Scientist: The target is probable peroxygenase 7 from Arabidopsis thaliana: MSHQTVALASKAKSPKPKRGKLDKEKMTALEKHVSFFDRNKDGTVYPWETYQGFRALGTGRLLAAFVAIFINMGLSKKTRPGKGFSPLFPIDVKNSHLCMHGSDTDVYDDDGRFVESKFEEIFNKHARTHKDALTAEEIQKMLKTNRDPFDITGWLSDYGEWKILHTLAQDKNGLLSEKSVRAIYDGSLFHQLEKKRSSSSSRGKKQKLP

The starting minibinder is: SMRDYLVSESVSMAEKAKEEVRKNDDVSEEEKNLLYDLLDIQVLMAQDSDSVGDIGVILYILSLMYFILAN

Here is the predicted structure of the unmutated complex.
Amino acid sequence: MSHQTVALASKAKSPKPKRGKLDKEKMTALEKHVSFFDRNKDGTVYPWETYQGFRALGTGRLLAAFVAIFINMGLSKKTRPGKGFSPLFPIDVKNSHLCMHGSDTDVYDDDGRFVESKFEEIFNKHARTHKDALTAEEIQKMLKTNRDPFDITGWLSDYGEWKILHTLAQDKNGLLSEKSVRAIYDGSLFHQLEKKRSSSSSRGKKQKLP
Amino acid sequence: SMRDYLVSESVSMAEKAKEEVRKNDDVSEEEKNLLYDLLDIQVLMAQDSDSVGDIGVILYILSLMYFILAN
């Protein structure tokens, strides 16, 4: 059963659309992940909000601009079914589960909720060098294994997103730990990275004294 | 054809953008490598697309990125 077929069934089962600002305690894991970039909490992520989010994570200005354009261009249309093209590439947070496709790991269910057993399967299948971390090569193998040959654009989007996440969350040896991968899927990674950067910056300024 | 023209322009624009990234001394090598990868992904998406409109959007974005980098 394809993700598209399941997504349509989920859409038919959802008779009461939510309105107004998001309730963080009731958001799915996927919505939590995307909502980090919803800086004004209006349920829509524009490219400048994506930019602001990556700047908060400590990236340079040019990378933040590229990634904002890449992410918003890649996700906007999928989150806006039945709506026309928008040159600002808005992302509708409540529809982020519609970005899932046949190349996915299935760690998110049809509604964008975290599925523990599928997460464990990633490490059982691909963590061959270290039992609790993935190398860049293992991530590439996972993406290639998950590739749907009928959705090359979806696979390229996933490949780009994983390259971004690996760049942001890798350790000094280039490894992406199980803890970091779990934080990607449970919606906490970007909040953790922002908090860590803020703490380091404050301490670094106070430690400049001899 | 229009499709072939837009794909060719997308490839050309991505290469121009990569050269501007390479020249930029304020960007770390780690960030440069990610930028090269993202530009390559955009070109691959353009090359795979059946939609002149979608390829036009890709070219628009590549052109914007090049303009930002060059200025």

All structures and outcomes here are computed predictions, not laboratory measurements.

What does valine in place of Leu34, in the binder's second helix, do?

Colleague: Predicted affinity is about the same, so the start remains the running best. Leucine touches the target's Leu63, Lys163, Ile164 and Thr167. The shorter valine keeps all but Ile164, which appears to be enough.

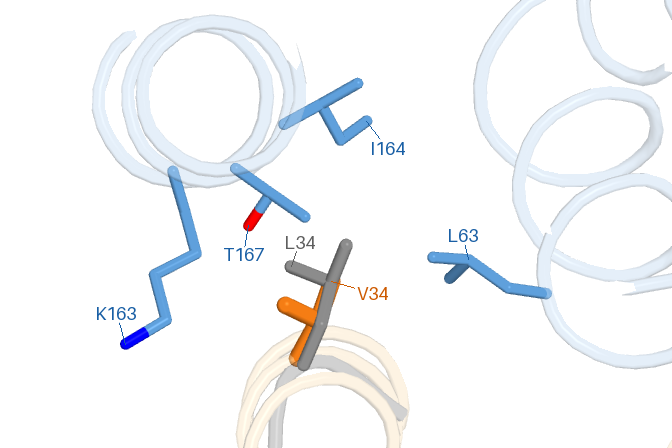
Valine (orange) in place of Leu34 (gray), with the target's Leu63, Lys163, Ile164 and Thr167 in blue. Each close-up shows one of several predicted models, with close polar atoms joined by dashes; the description keeps to bonds found in a majority of the models.

Scientist: On the same helix, what about phenylalanine in place of both Leu35 and Ile41?

Colleague: That ranks far worse and is dropped. Leu35 lies against the target's Leu63 and Phe66, and Ile41 against its Phe70, Leu156 and Tyr159. With both rings, the binder has no reliably predicted placement. Crowding is plausible, but neither change can be blamed individually.

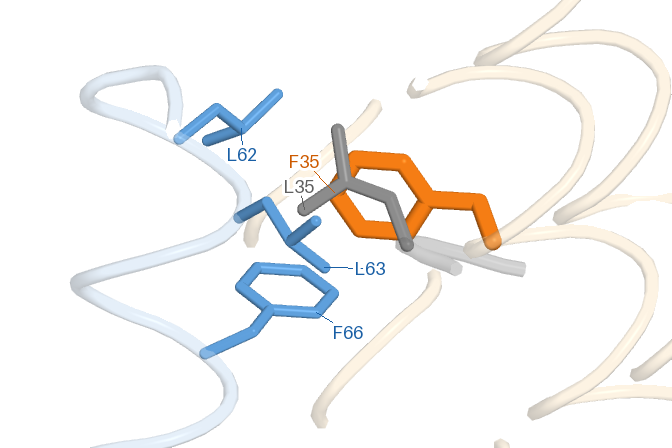
Phenylalanine in place of Leu35, with the target's Leu62, Leu63 and Phe66.

Scientist: And tyrosine in place of Leu39?

Colleague: It comes out level, so leucine stays. Either side chain meets the target's Phe66 from the second helix, and an aromatic ring brings no evident advantage.

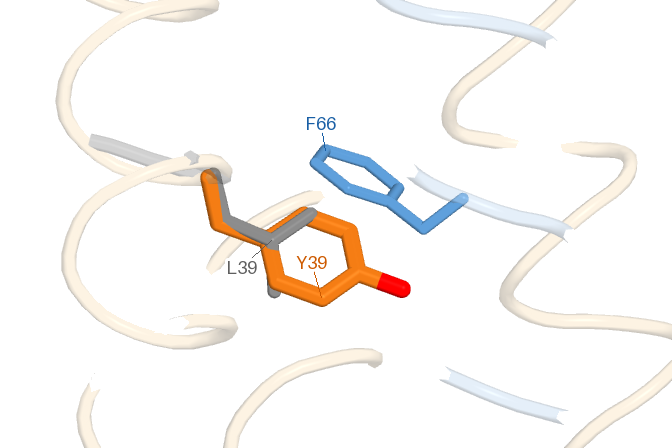
Tyrosine in place of Leu39, with the target's Phe66.

Scientist: Next door, how does isoleucine in place of Leu38 fare?

Colleague: It is expected to hurt and is not kept. Leucine spans the target's Phe70 and Ile164, whereas isoleucine touches Phe66 and Phe70. The two are the same size, so shape may matter: branching nearer the backbone could cost the reach to Ile164.

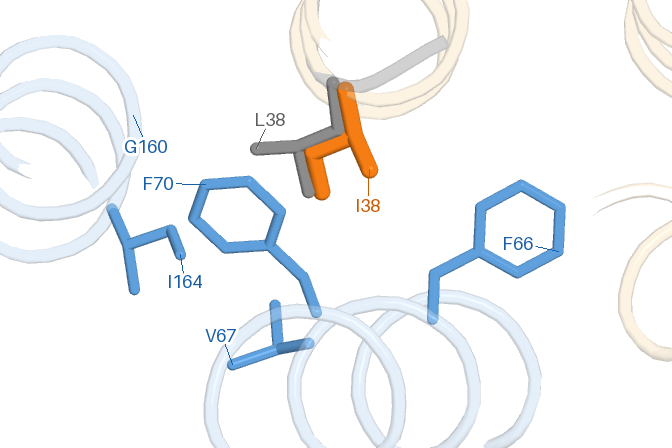
Isoleucine in place of Leu38, with the target's Phe66, Phe70 and Ile164.

Scientist: Suppose histidine in place of Glu30 accompanies valine in place of Leu34.

Colleague: The pair comes out behind in the prediction and is set aside. Early in the second helix, histidine trades glutamate's hydrogen bond to the target's Gln170 for one to Thr167, while valine retains only the target's Leu63. Valine alone is neutral, which points to histidine or the combination.

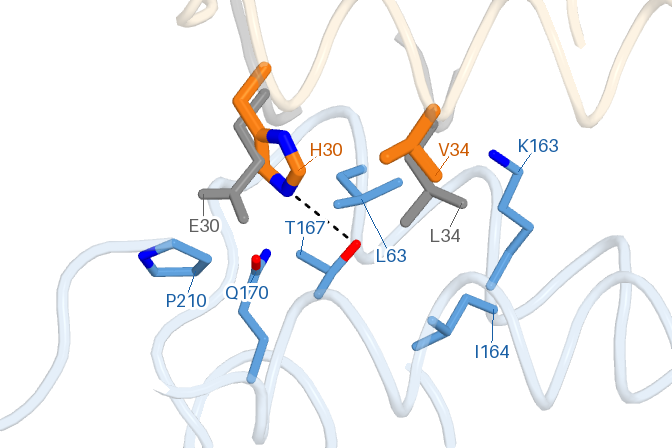
Histidine in place of Glu30 and valine in place of Leu34, with the target's Leu63, Lys163, Ile164, Thr167 and Gln170.

Scientist: What about methionine in place of Leu35?

Colleague: Predicted affinity is far higher, making this the running best. Methionine keeps leucine's contacts with the target's Leu63 and Phe66 and adds Leu62, which the binder's Val27 lets go. Its long, flexible chain probably fits this hydrophobic patch better. The binder's third helix also gains contacts with the target's Ala65, Phe70 and Met73.

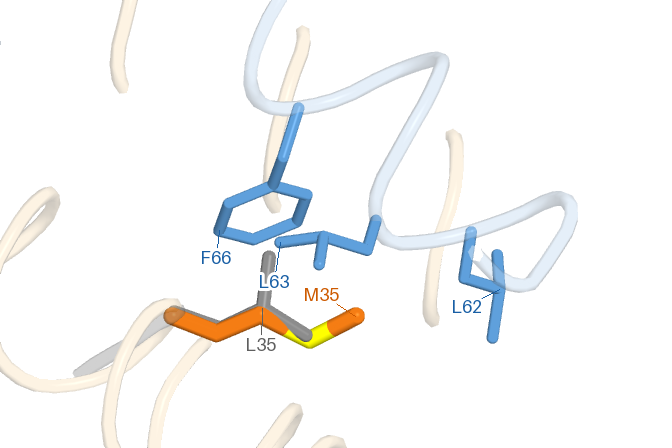
Methionine in place of Leu35, with the target's Leu62, Leu63 and Phe66.

Scientist: Further along the second helix, what do methionine in place of Gln42 and isoleucine in place of Met45 do?

Colleague: Together they rank about the same as the running best, and neither is kept. Gln42 only grazes the target's Phe70, while methionine settles against it and Met73. Isoleucine holds the target's Thr153 and Leu156 but loses Ser157. The effects may cancel, or both may be small.

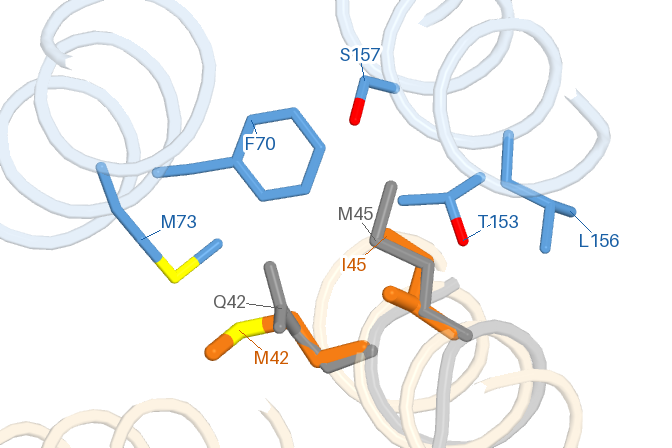
Methionine in place of Gln42 and isoleucine in place of Met45, with the target's Phe70, Met73, Thr153, Leu156 and Ser157.

Scientist: And asparagine in place of Asp48, late in that helix?

Colleague: This step comes out ahead in the prediction and becomes the running best. Both residues touch the target's Ile152, so the contacts don't explain it. Removing a negative charge beside a hydrophobic side chain may lower the cost of shedding water.

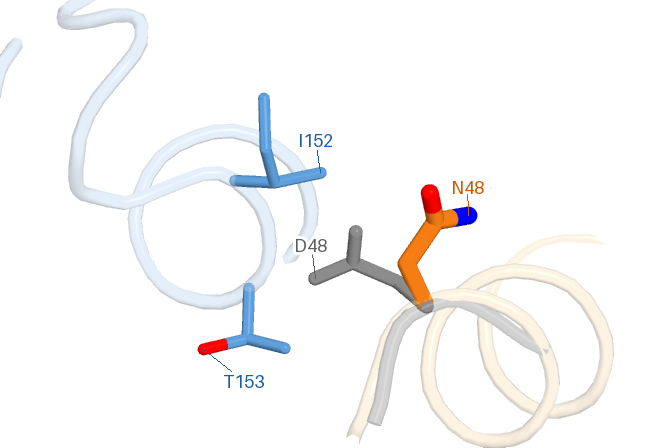
Asparagine in place of Asp48, with the target's Ile152 and Thr153.

Scientist: How about arginine in place of Glu30, with methionine in place of Gln42?

Colleague: Predicted affinity hardly moves, so neither carries forward. Arginine hydrogen-bonds to the backbone of the target's Thr167, replacing glutamate's bond to Gln170. Methionine again reaches the target's Met73, but the binder's Tyr60 and Leu64 lose it, perhaps an even exchange.

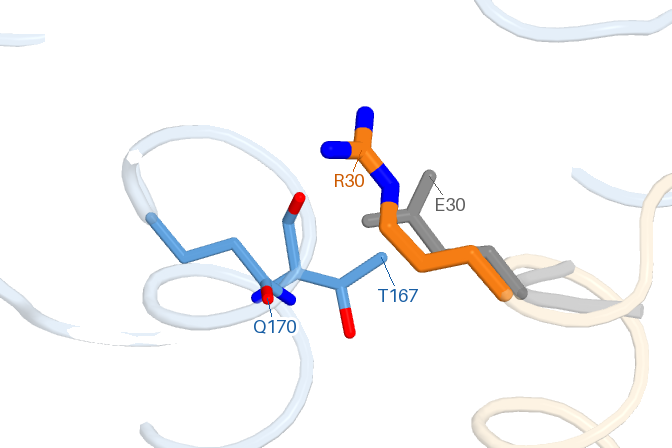
Arginine in place of Glu30, with the target's Thr167 and Gln170.

Scientist: What happens with glutamate in place of Asp37, midway along the second helix?

Colleague: The ranking is essentially unchanged, and aspartate stays. Both form a salt bridge with the target's Lys163, so the extra length seems to add little.

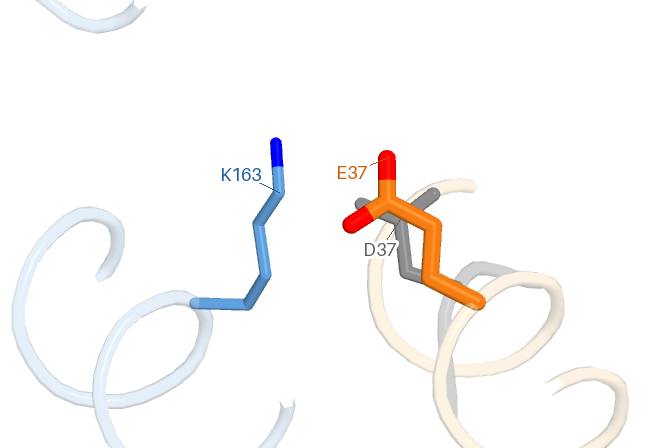
Glutamate in place of Asp37, with the target's Lys163.

Scientist: In the third helix, what about alanine in place of Ile61 and phenylalanine in place of Ile68?

Colleague: The pair is expected to help, and both join the running best. Alanine still touches the target's Met73. Position 68 shifts from the target's Ala65 and Phe66 to its Ile69, and the binder's Val57 gains the target's Met73 and Phe89. Shrinking one side chain while enlarging another may seat the helix better, though their contributions can't be separated.

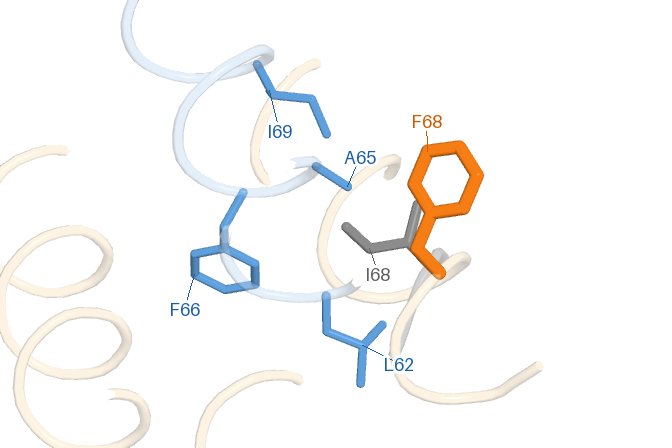
Phenylalanine in place of Ile68, with the target's Leu62, Ala65, Phe66 and Ile69.

Scientist: What does arginine in place of Glu30 do by itself?

Colleague: It ties with the running best, so glutamate remains. The hydrogen bond again moves from the target's Gln170 to the backbone of Thr167, suggesting that either charge is acceptable here.

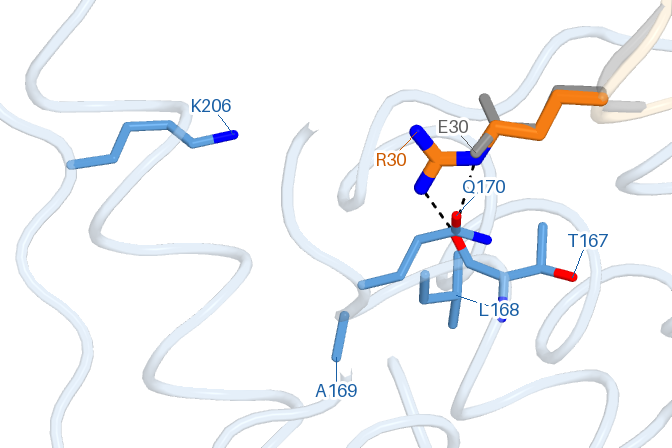
Arginine in place of Glu30, with the target's Thr167, Leu168, Ala169 and Gln170.

Scientist: And arginine in place of Glu30 together with threonine in place of Val57?

Colleague: That step also ranks about level and is not kept. Arginine makes the same trade as before. On the third helix, threonine keeps valine's contact with the target's Phe89 and exchanges Met73 for Phe85. Its similar shape may be why it is tolerated.

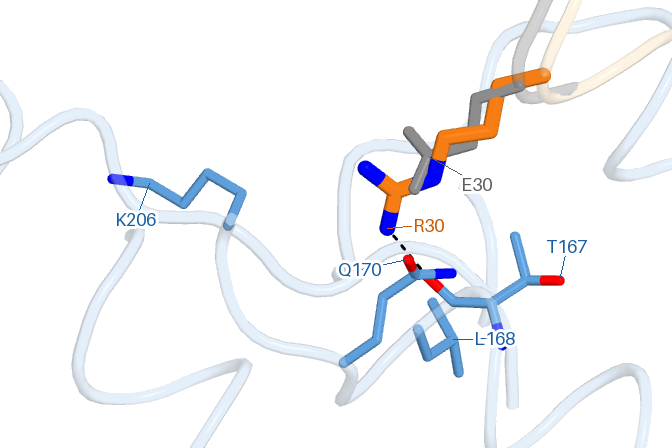
Arginine in place of Glu30, with the target's Thr167, Leu168, Gln170 and Lys206.

Scientist: What about valine in place of Leu38, with tyrosine in place of Asn48?

Colleague: Predicted affinity is much the same, so the running best stands. Valine keeps the target's Phe70 but loses Gly160 and Ile164, while tyrosine, like asparagine, touches its Ile152. Since isoleucine at 38 ranks worse, tyrosine may be offsetting a loss, but neither change is assessed alone.

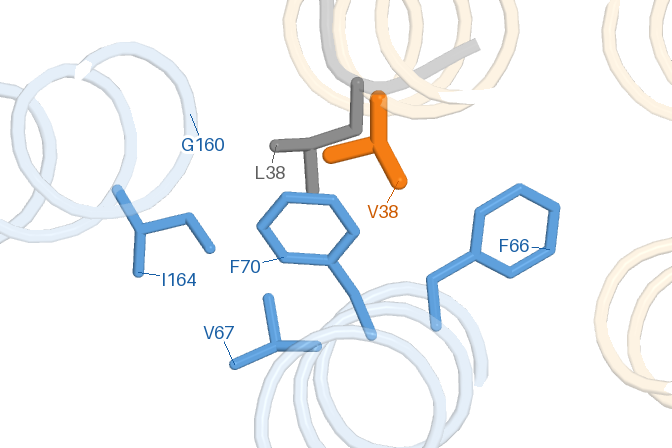
Valine in place of Leu38, with the target's Phe70, Gly160 and Ile164.

Scientist: Which design is best overall?

Colleague: The one with methionine in place of Leu35, asparagine in place of Asp48, alanine in place of Ile61 and phenylalanine in place of Ile68. It ranks far better than the start and has a confidently predicted interface. Its sequence is: SMRDYLVSESVSMAEKAKEEVRKNDDVSEEEKNLMYDLLDIQVLMAQNSDSVGDIGVILYALSLMYFFLAN

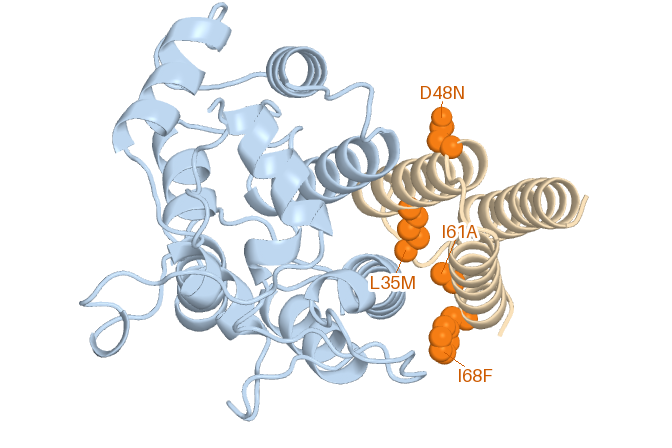
The whole final complex, with the target pale blue, the binder pale orange and side chains that differ from the start as orange spheres.

Scientist: So what does this target want from a binder?

Colleague: The predictions favor a largely hydrophobic face built from two helices. The clearest preference is flexible methionine at binder position 35, against the target's Leu62, Leu63 and Phe66. Leucine at 38 bridges the target's Phe70 and Ile164, while the binder's Ile41, Leu44 and Met45 cover the target's Leu156. Neutral asparagine is preferred to aspartate at 48. On the third helix, small Ala61 and aromatic Phe68 are favored as a pair.

Polar contacts complete the interface: either acid at binder position 37 pairs with the target's Lys163, and glutamate or arginine at 30 supplies a hydrogen bond. Binder positions 34, 39, 42 and 57 allow some variation. The predictions argue against phenylalanine at both 35 and 41, isoleucine at 38, and histidine at 30 combined with valine at 34.